# Shaping a helical minibinder against a DUF35 protein

The target is a DUF35 domain-containing protein from Sulfolobaceae: MKLEEIYAKYDEIIRKDSSLPYVKCEDCNYTFFYARHFCPKCGSRNIEVLKSSGIGKVFSWTKIYRKGETWIYGIVELEEGFKVYCNFTEDVKIGDKVKVKVIRTDKYYSILASQI

The starting design is an 85-residue minibinder: DPLEEAIEALEEILEREGKIPKSQEFVKELLAELKFFARYDRSEGGREVIKERIKEAIEKLEEKIDDSKLKKALKEALEDVLEAL

This is the structural model for those sequences.
């Protein structure tokens, strides 16, 4: 599977389901978010593009103040075993259970996490 | 898109090296993150995190890469990405 094909599958998952895509290595079961055509852990080319459940836990967070606004940003660890940077829709604590979605805002995508 | 052009220039430098030494793996990891930020997360929070990671990578170049011409090329490419953010 070429990198372009991985990006096309990512875009389809986001467009159809507003869901977080990821890659799973079929040889070692490692999961990762930043697309590569090979597993970064074991080097296998046997990889599969999947749709995350979006269920995860807050791993870290920080507040960012810019342009008169406050943003809550940090890392979520997904049930599938990989981490991703997310924008939080509300104040969170480390360990809080969240649901992650990918939405389009203006011309860009945004990865959002909300408490559940 | 100036950010995408800067990221492509960084990628081109890494491709010219052929065999990838271990000392350059951190720049390849950063390249993957930059490409994802440019495509999937152009939020203010994401922008600030990426800036910090680029600054950290520039510091690592001084420590981990001995080839002065390669080090200078990578540093300049990373600074161009910072300027485009």
């Amino acid at each position: 599977m070429k990198l372009e094909e991985i990006y096309a599958k990512y875009d389809e998952i986001i467009r159809k389901d507003s869901s977080l895509p990821y890659v799973k290595c079929e040889d070692c079961n490692y999961t990762f978010f930043y697309a590569r055509h090979f597993c970064p852990k074991c080097g296998s080319r046997n990889i599969e593009v999947l749709k995350s459940s979006g269920i995860g836990k807050v791993f870290s967070w920080t507040k960012i103040y810019r342009k008169g606004e406050t943003w809550i940003y940090g890392i979520v660890e997904l049930e599938e075993g990989f981490k991703v940077y997310c924008n939080f829709t509300e104040d969170v604590k480390i360990g809080d259970k969240v649901k992650v979605k990918v939405i389009r805002t203006d011309k860009y995508y945004s990865i959002l996490a909300s408490q559940i | 898109d100036p950010l995408e052009e800067a990221i492509e220039a960084l990628e081109e430098i890494l491709e010219r090296e052929g065999k990838i030494p271990k000392s350059q793996e951190f720049v390849k990891e950063l390249l993957a993150e930059l490409k994802f930020f440019a495509r999937y997360d152009r939020s203010e929070g994401g922008r600030e995190v990426i800036k910090e990671r680029i600054k950290e990578a520039i510091e690592k170049l001084e420590e981990k890469i001995d080839d002065s011409k390669l080090k200078k090329a990578l540093k300049e490419a990373l600074e161009d990405v910072l300027e485009a953010l």

The target's site combines helix residues such as Tyr7, loop residues such as Phe33, Tyr34 and Arg36, and strands bearing Arg66, Trp71, Tyr73 and Tyr85. All structures and binding outcomes here are computed, and none comes from an experiment.

Each trial mutates the best design so far. At first that is the starting design, which has no reliably modelled position on the target.

## The binder's second and third helices

Trial 1: What does Glu29Lys/Ala32Ile/Phe36Trp do in the second helix?

Prediction: Computed binding stays about the same. Binder Ile32 rests against target Tyr34 and Arg36, and Trp36 against target Tyr10, Phe33, Tyr34 and Ile111, while Lys29 finds no lasting partner. The larger side chains reach an aromatic patch without a net benefit, and the mutations are dropped.

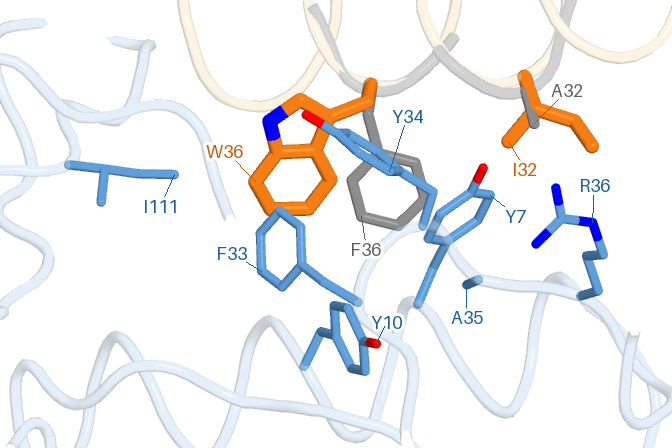
Phe36Trp and Ala32Ile, with old side chains in gray, new ones in orange and target residues, including Phe33, Tyr34 and Arg36, in blue. These views use one predicted model apiece and draw its polar contacts as dashes; the text goes by what most predictions agree on, which may be fewer bonds.

Trial 2: How does Tyr40Leu/Glu44Gln/Glu48Trp fare across both helices?

Prediction: It scores about level with the start and is set aside. Binder Leu40 grazes target Tyr108 and Tyr109, Gln44 meets target Asn87 and hydrogen-bonds to Ser110, and binder Trp48 lies against target Tyr85. Plausible contacts alone need not make a better design.

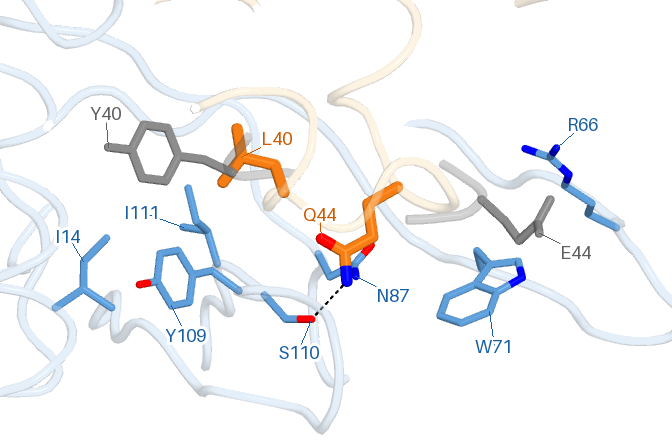
Tyr40Leu and Glu44Gln, with target Asn87, Tyr109 and Ser110.

Trial 3: What follows from Glu33Asn/Asp41Gly, which removes two acids from the second helix?

Prediction: Computed binding goes down. Neither version has a dependable placement, so contacts cannot explain why. Glycine may loosen the helix, but its effect is not isolated.

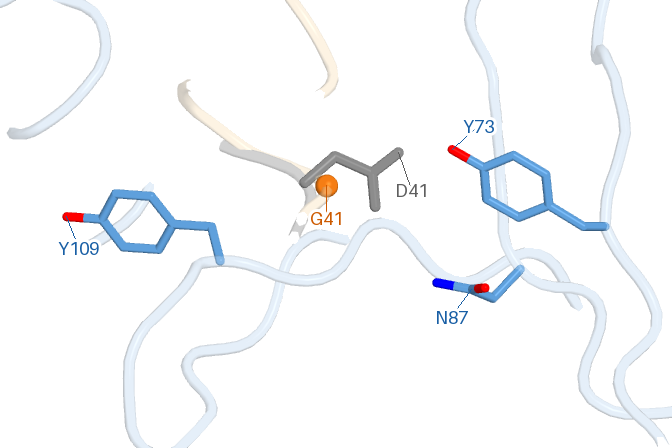
Asp41Gly, with target Tyr73, Asn87 and Tyr109.

Trial 4: What about Glu29Gly, earlier in that helix?

Prediction: Modelled affinity is essentially unchanged, and the binder's placement remains uncertain. Neither glycine here nor the earlier combination containing lysine displaces the start.

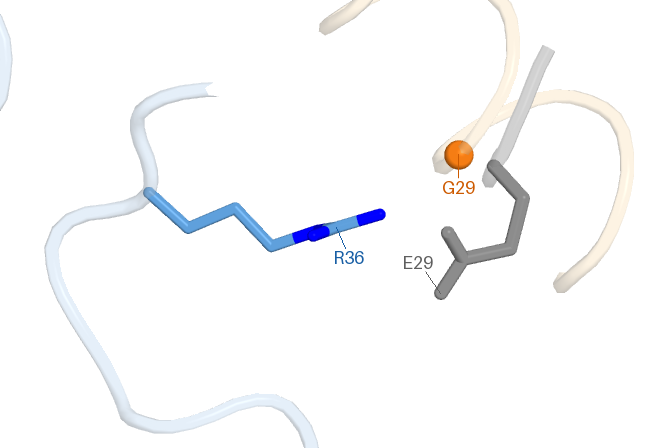
Glu29Gly, with target Arg36.

Trial 5: How does the end of the second helix respond to Tyr40Lys/Asp41Pro?

Prediction: This variant scores below the start. There are no trustworthy contacts to compare. Proline lacks the backbone hydrogen used in helical hydrogen bonds and may distort this turn, though losing the tyrosine could also matter.

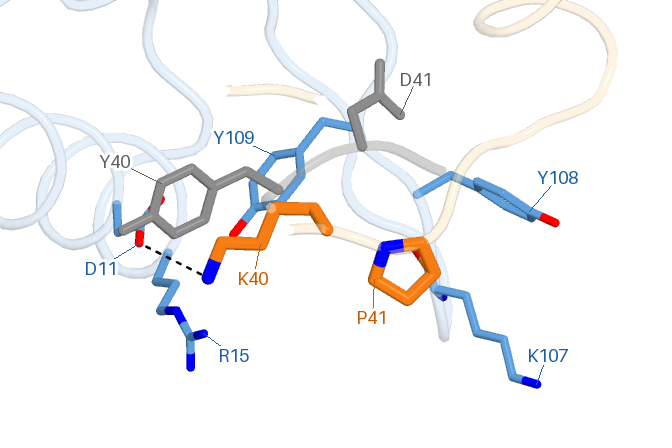
Tyr40Lys and Asp41Pro, with the old binder laid onto the new pose and target Asp11, Tyr108 and Tyr109.

Trial 6: What does reversing a charge with Glu44Lys do in the third helix?

Prediction: Computed binding holds roughly steady, and the mutation is not kept. With the binder still unsettled on the target, this says little about which charge suits a formed interface.

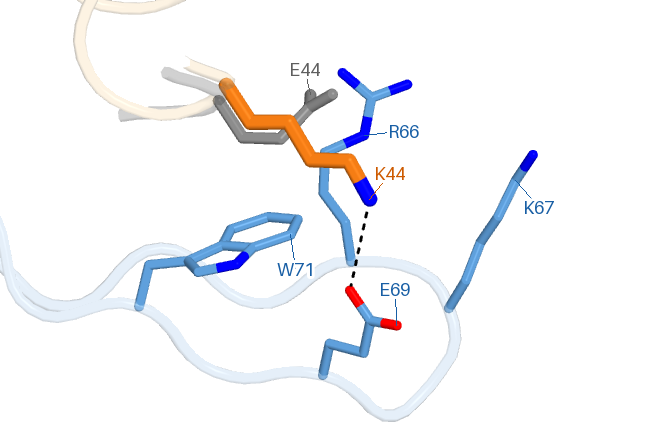
Glu44Lys, with target Arg66, Glu69 and Trp71.

Trial 7: Where does Ala32Gly/Tyr40Gln/Glu48Leu leave the design?

Prediction: Expected affinity is lower, again without a reliable binding geometry. A more flexible helix, a lost aromatic ring or a lost charge could each contribute.

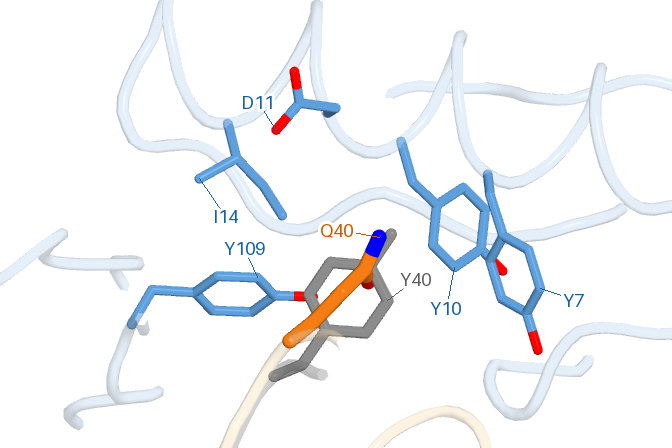
Tyr40Gln, with target Tyr7, Asp11 and Tyr109.

Trial 8: What happens with Tyr40Pro alone?

Prediction: It scores below the start, which remains the best design so far. No dependable contacts explain this. Variants with lysine, glutamine or proline here all fall behind while the one with leucine holds level, hinting that position 40 prefers a bulky hydrophobic residue compatible with a helix.

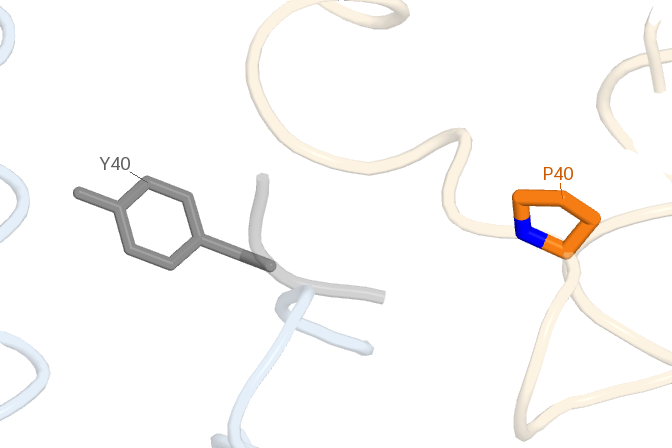
Tyr40Pro, with the old binder laid onto the new pose and no target residue close enough to draw.

Trial 9: What does Ile50Phe do in the third helix?

Prediction: Computed binding goes up sharply, making this the best design so far. The binder now has a well-defined placement, with its Phe50 against target Tyr85. This single mutation earns the credit. A broad aromatic ring may fit the tyrosine better than branched isoleucine does, or help arrange the binder's helices to meet the site.

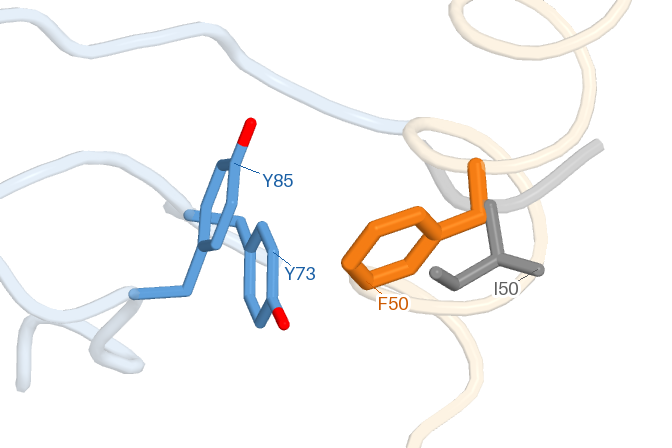
Ile50Phe, with target Tyr73 and Tyr85.

## The second helix and the connecting loop

Trial 10: With Phe50 in place, what comes of Arg39Phe/Arg42Leu/Glu44Arg?

Prediction: Modelled affinity is far lower, so the set is discarded. Binder Arg39 forms a salt bridge with target Glu4 and leans on Tyr7, whereas Phe39 holds no lasting contact. Binder Leu42 preserves the contact with target Tyr108. Binder Arg44 stays against target Trp71 but pairs with Glu69 instead of Arg66. Disrupting the original charge pairs is a plausible cause, though no single mutation can be blamed.

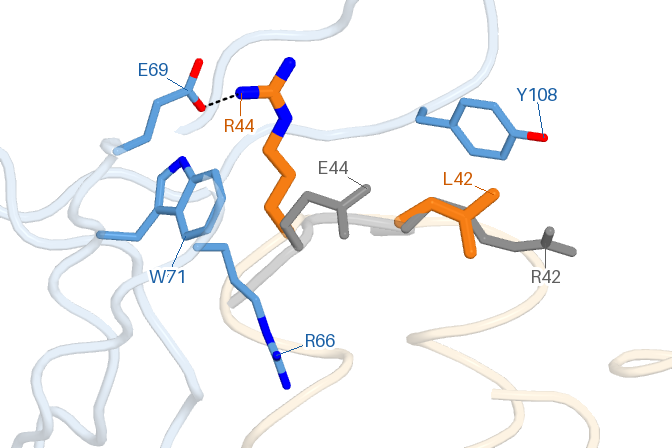
Glu44Arg and Arg42Leu, with target Arg66, Glu69, Trp71 and Tyr108.

Trial 11: How does Glu11Gln/Glu33Met, in the first and second helices, compare?

Prediction: It scores above the best design so far, and both mutations carry forward. Binder position 11 has no stable target partner in either form. Met33, like the glutamate it replaces, lies against target Tyr34, and its nonpolar side chain may suit that ring better.

Elsewhere, binder Glu25 gains a salt bridge to target Arg36, while target Asp11 gains a salt bridge from binder Arg39 and a hydrogen bond from binder Tyr40. Binder Phe36 loses contact with target Tyr7. The gain belongs to the pair of mutations and may partly reflect these shifts.

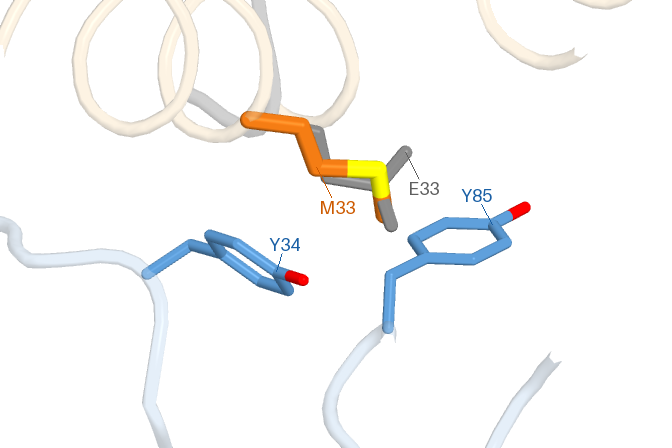
Glu33Met, with target Tyr34 and Tyr85.

Trial 12: What is the effect of Lys28Asp/Gly46Ala?

Prediction: Computed binding hardly moves, and the pair is left behind. Binder Lys28 only brushes target Arg36, whereas Asp28 forms a salt bridge with it. Binder Ala46 meets target Tyr73 more fully than glycine does. Binder Ala32, Lys35 and Tyr40 also gain contacts with target Arg36, Tyr7 and the Asp11 backbone, respectively. However, binder Glu25 loses its bridge to target Arg36, and binder Asp41 its hydrogen bond to target Tyr73, so gains and losses may cancel.

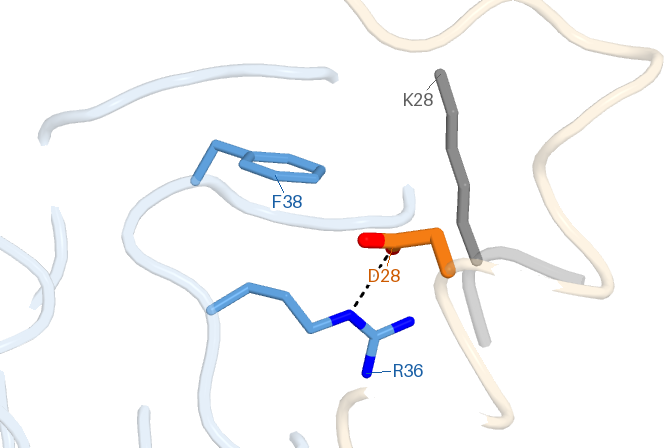
Lys28Asp, with target Arg36 and Phe38.

Trial 13: What does Ser43Asp do in the connecting loop?

Prediction: Expected affinity is much lower, and serine stays. Binder Ser43 skims target Tyr73 and Asn87, while Asp43 hydrogen-bonds to Asn87. That new bond does not explain the drop. Partly shielding a charge from water, or reshaping the loop, may cost more than the bond returns.

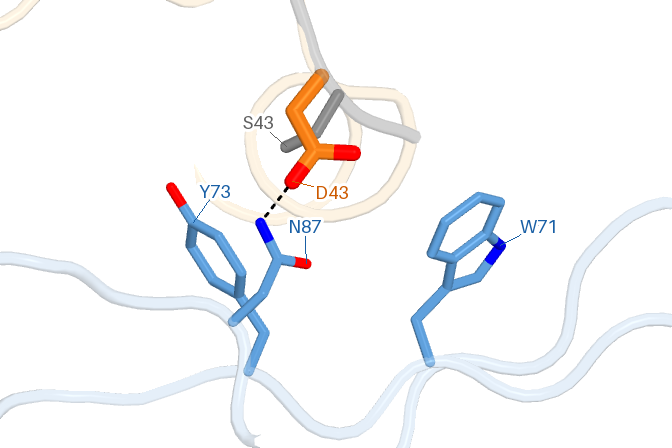
Ser43Asp, with target Trp71, Tyr73 and Asn87.

## The target's strands and its Arg36 loop

Trial 14: How does shortening a third-helix side chain with Glu48Asp play out?

Prediction: Computed binding goes down, so glutamate is retained. Both acids touch target Ile64 and form a salt bridge with target Arg66, but only glutamate also lies closely along that arginine. Aspartate's shorter reach or its weaker tendency to form helices may be responsible.

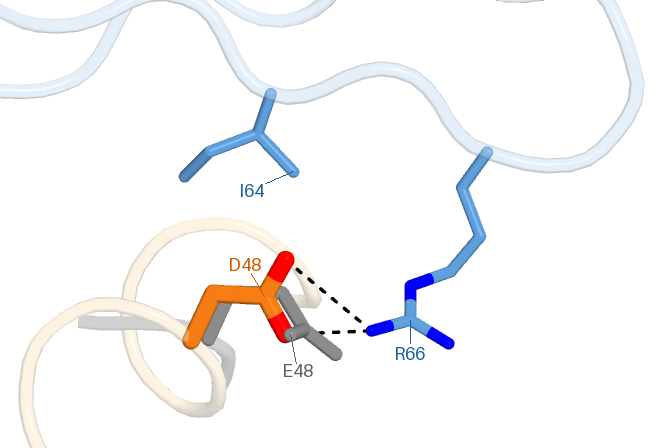
Glu48Asp, with target Ile64 and Arg66.

Trial 15: What results from Lys28Asp/Leu31Ala/Gly45Ala?

Prediction: Modelled affinity is higher, and all three mutations join the best design so far. Binder Gly45 makes only glancing contact with target Ile64, Trp71 and Tyr73, whereas Ala45 nestles against both rings. Binder Asp28 again pairs with target Arg36, and position 31 has no persistent target contact before or after.

Binder Glu17 gains a salt bridge to target Arg45, and binder Ala32 meets target Arg36. Binder Glu25 and Arg39 lose their bridges to target Arg36 and Asp11, and binder Glu48 keeps its bridge to target Arg66 but no longer lies along it. Since the earlier pair containing Asp28 brings no gain, alanine filling a small gap at position 45 is an attractive explanation, but no variant isolates it.

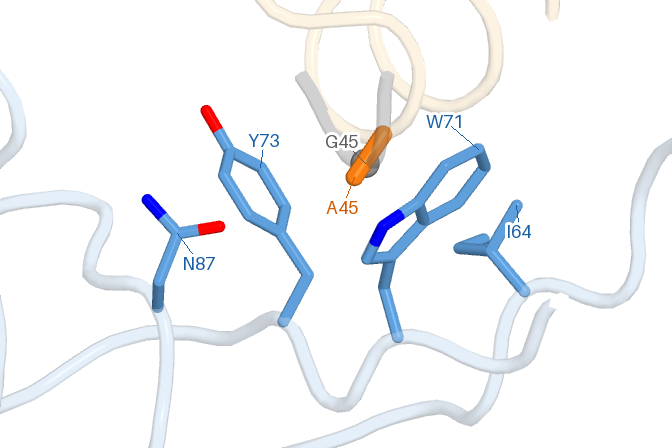
Gly45Ala, with target Ile64, Trp71 and Tyr73.

Trial 16: What does Ile7Leu/Ile20Val/Glu48Lys change?

Prediction: It scores about even with the best design so far and is not adopted. Binder position 7 has no steady partner either way, and Val20 keeps target Phe38 but loses Pro40. Binder Lys48 gives up the bridge to target Arg66 and only grazes Ile64 and Tyr65. Binder Glu17 loses its bridge to target Arg45, while binder Tyr40 gains a hydrogen bond to the backbone of target Tyr7. The bridge at position 48 thus seems dispensable in this combination, suggesting that aspartate's drawback lies more in helix stability.

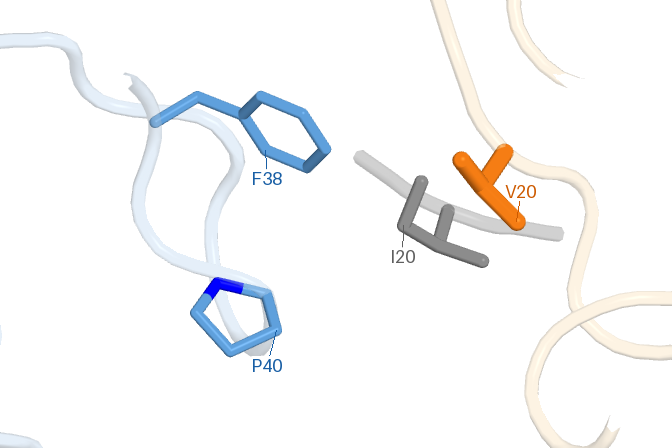
Ile20Val, with target Phe38 and Pro40.

## The whole interface

The overall best design comes from trial 15 and carries Glu11Gln/Lys28Asp/Leu31Ala/Glu33Met/Gly45Ala/Ile50Phe. Its predicted affinity is far higher than the start's, and its interface is modelled with confidence.

Its sequence is: DPLEEAIEALQEILEREGKIPKSQEFVDELAAMLKFFARYDRSEAGREVFKERIKEAIEKLEEKIDDSKLKKALKEALEDVLEAL

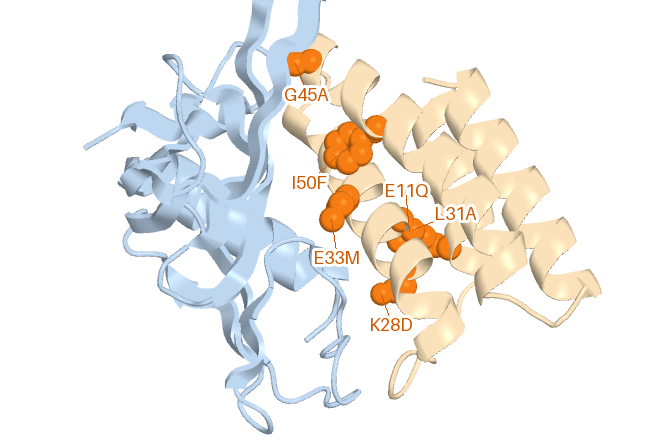
The final complex, with the target pale blue, the binder pale orange and side chains that differ from the start as orange spheres.

The predictions favor a binder that covers this target's aromatic residues with well-fitted nonpolar side chains. The clearest case is phenylalanine at binder position 50, against target Tyr85. Methionine at 33, against target Tyr34, and alanine at 45, against target Trp71 and Tyr73, are supported only as parts of combinations. Binder Phe36 extends the aromatic contact to target Phe33 and Tyr34, and binder Tyr40 to target Tyr7 and Tyr109.

Around these contacts, the favored design sets acids opposite the target's arginines: binder Glu17 with Arg45, Asp28 with Arg36, and Glu44 and Glu48 with Arg66, though not every bridge appears necessary. Binder Asp41 and Arg53 hydrogen-bond to target Tyr73 and Tyr85.

The predictions most strongly disfavor aspartate at binder position 43 and the combination Arg39Phe/Arg42Leu/Glu44Arg. They also weigh against aspartate at 48 and proline at 40 and, less certainly, against lysine or glutamine at 40 and glycine or proline at 41.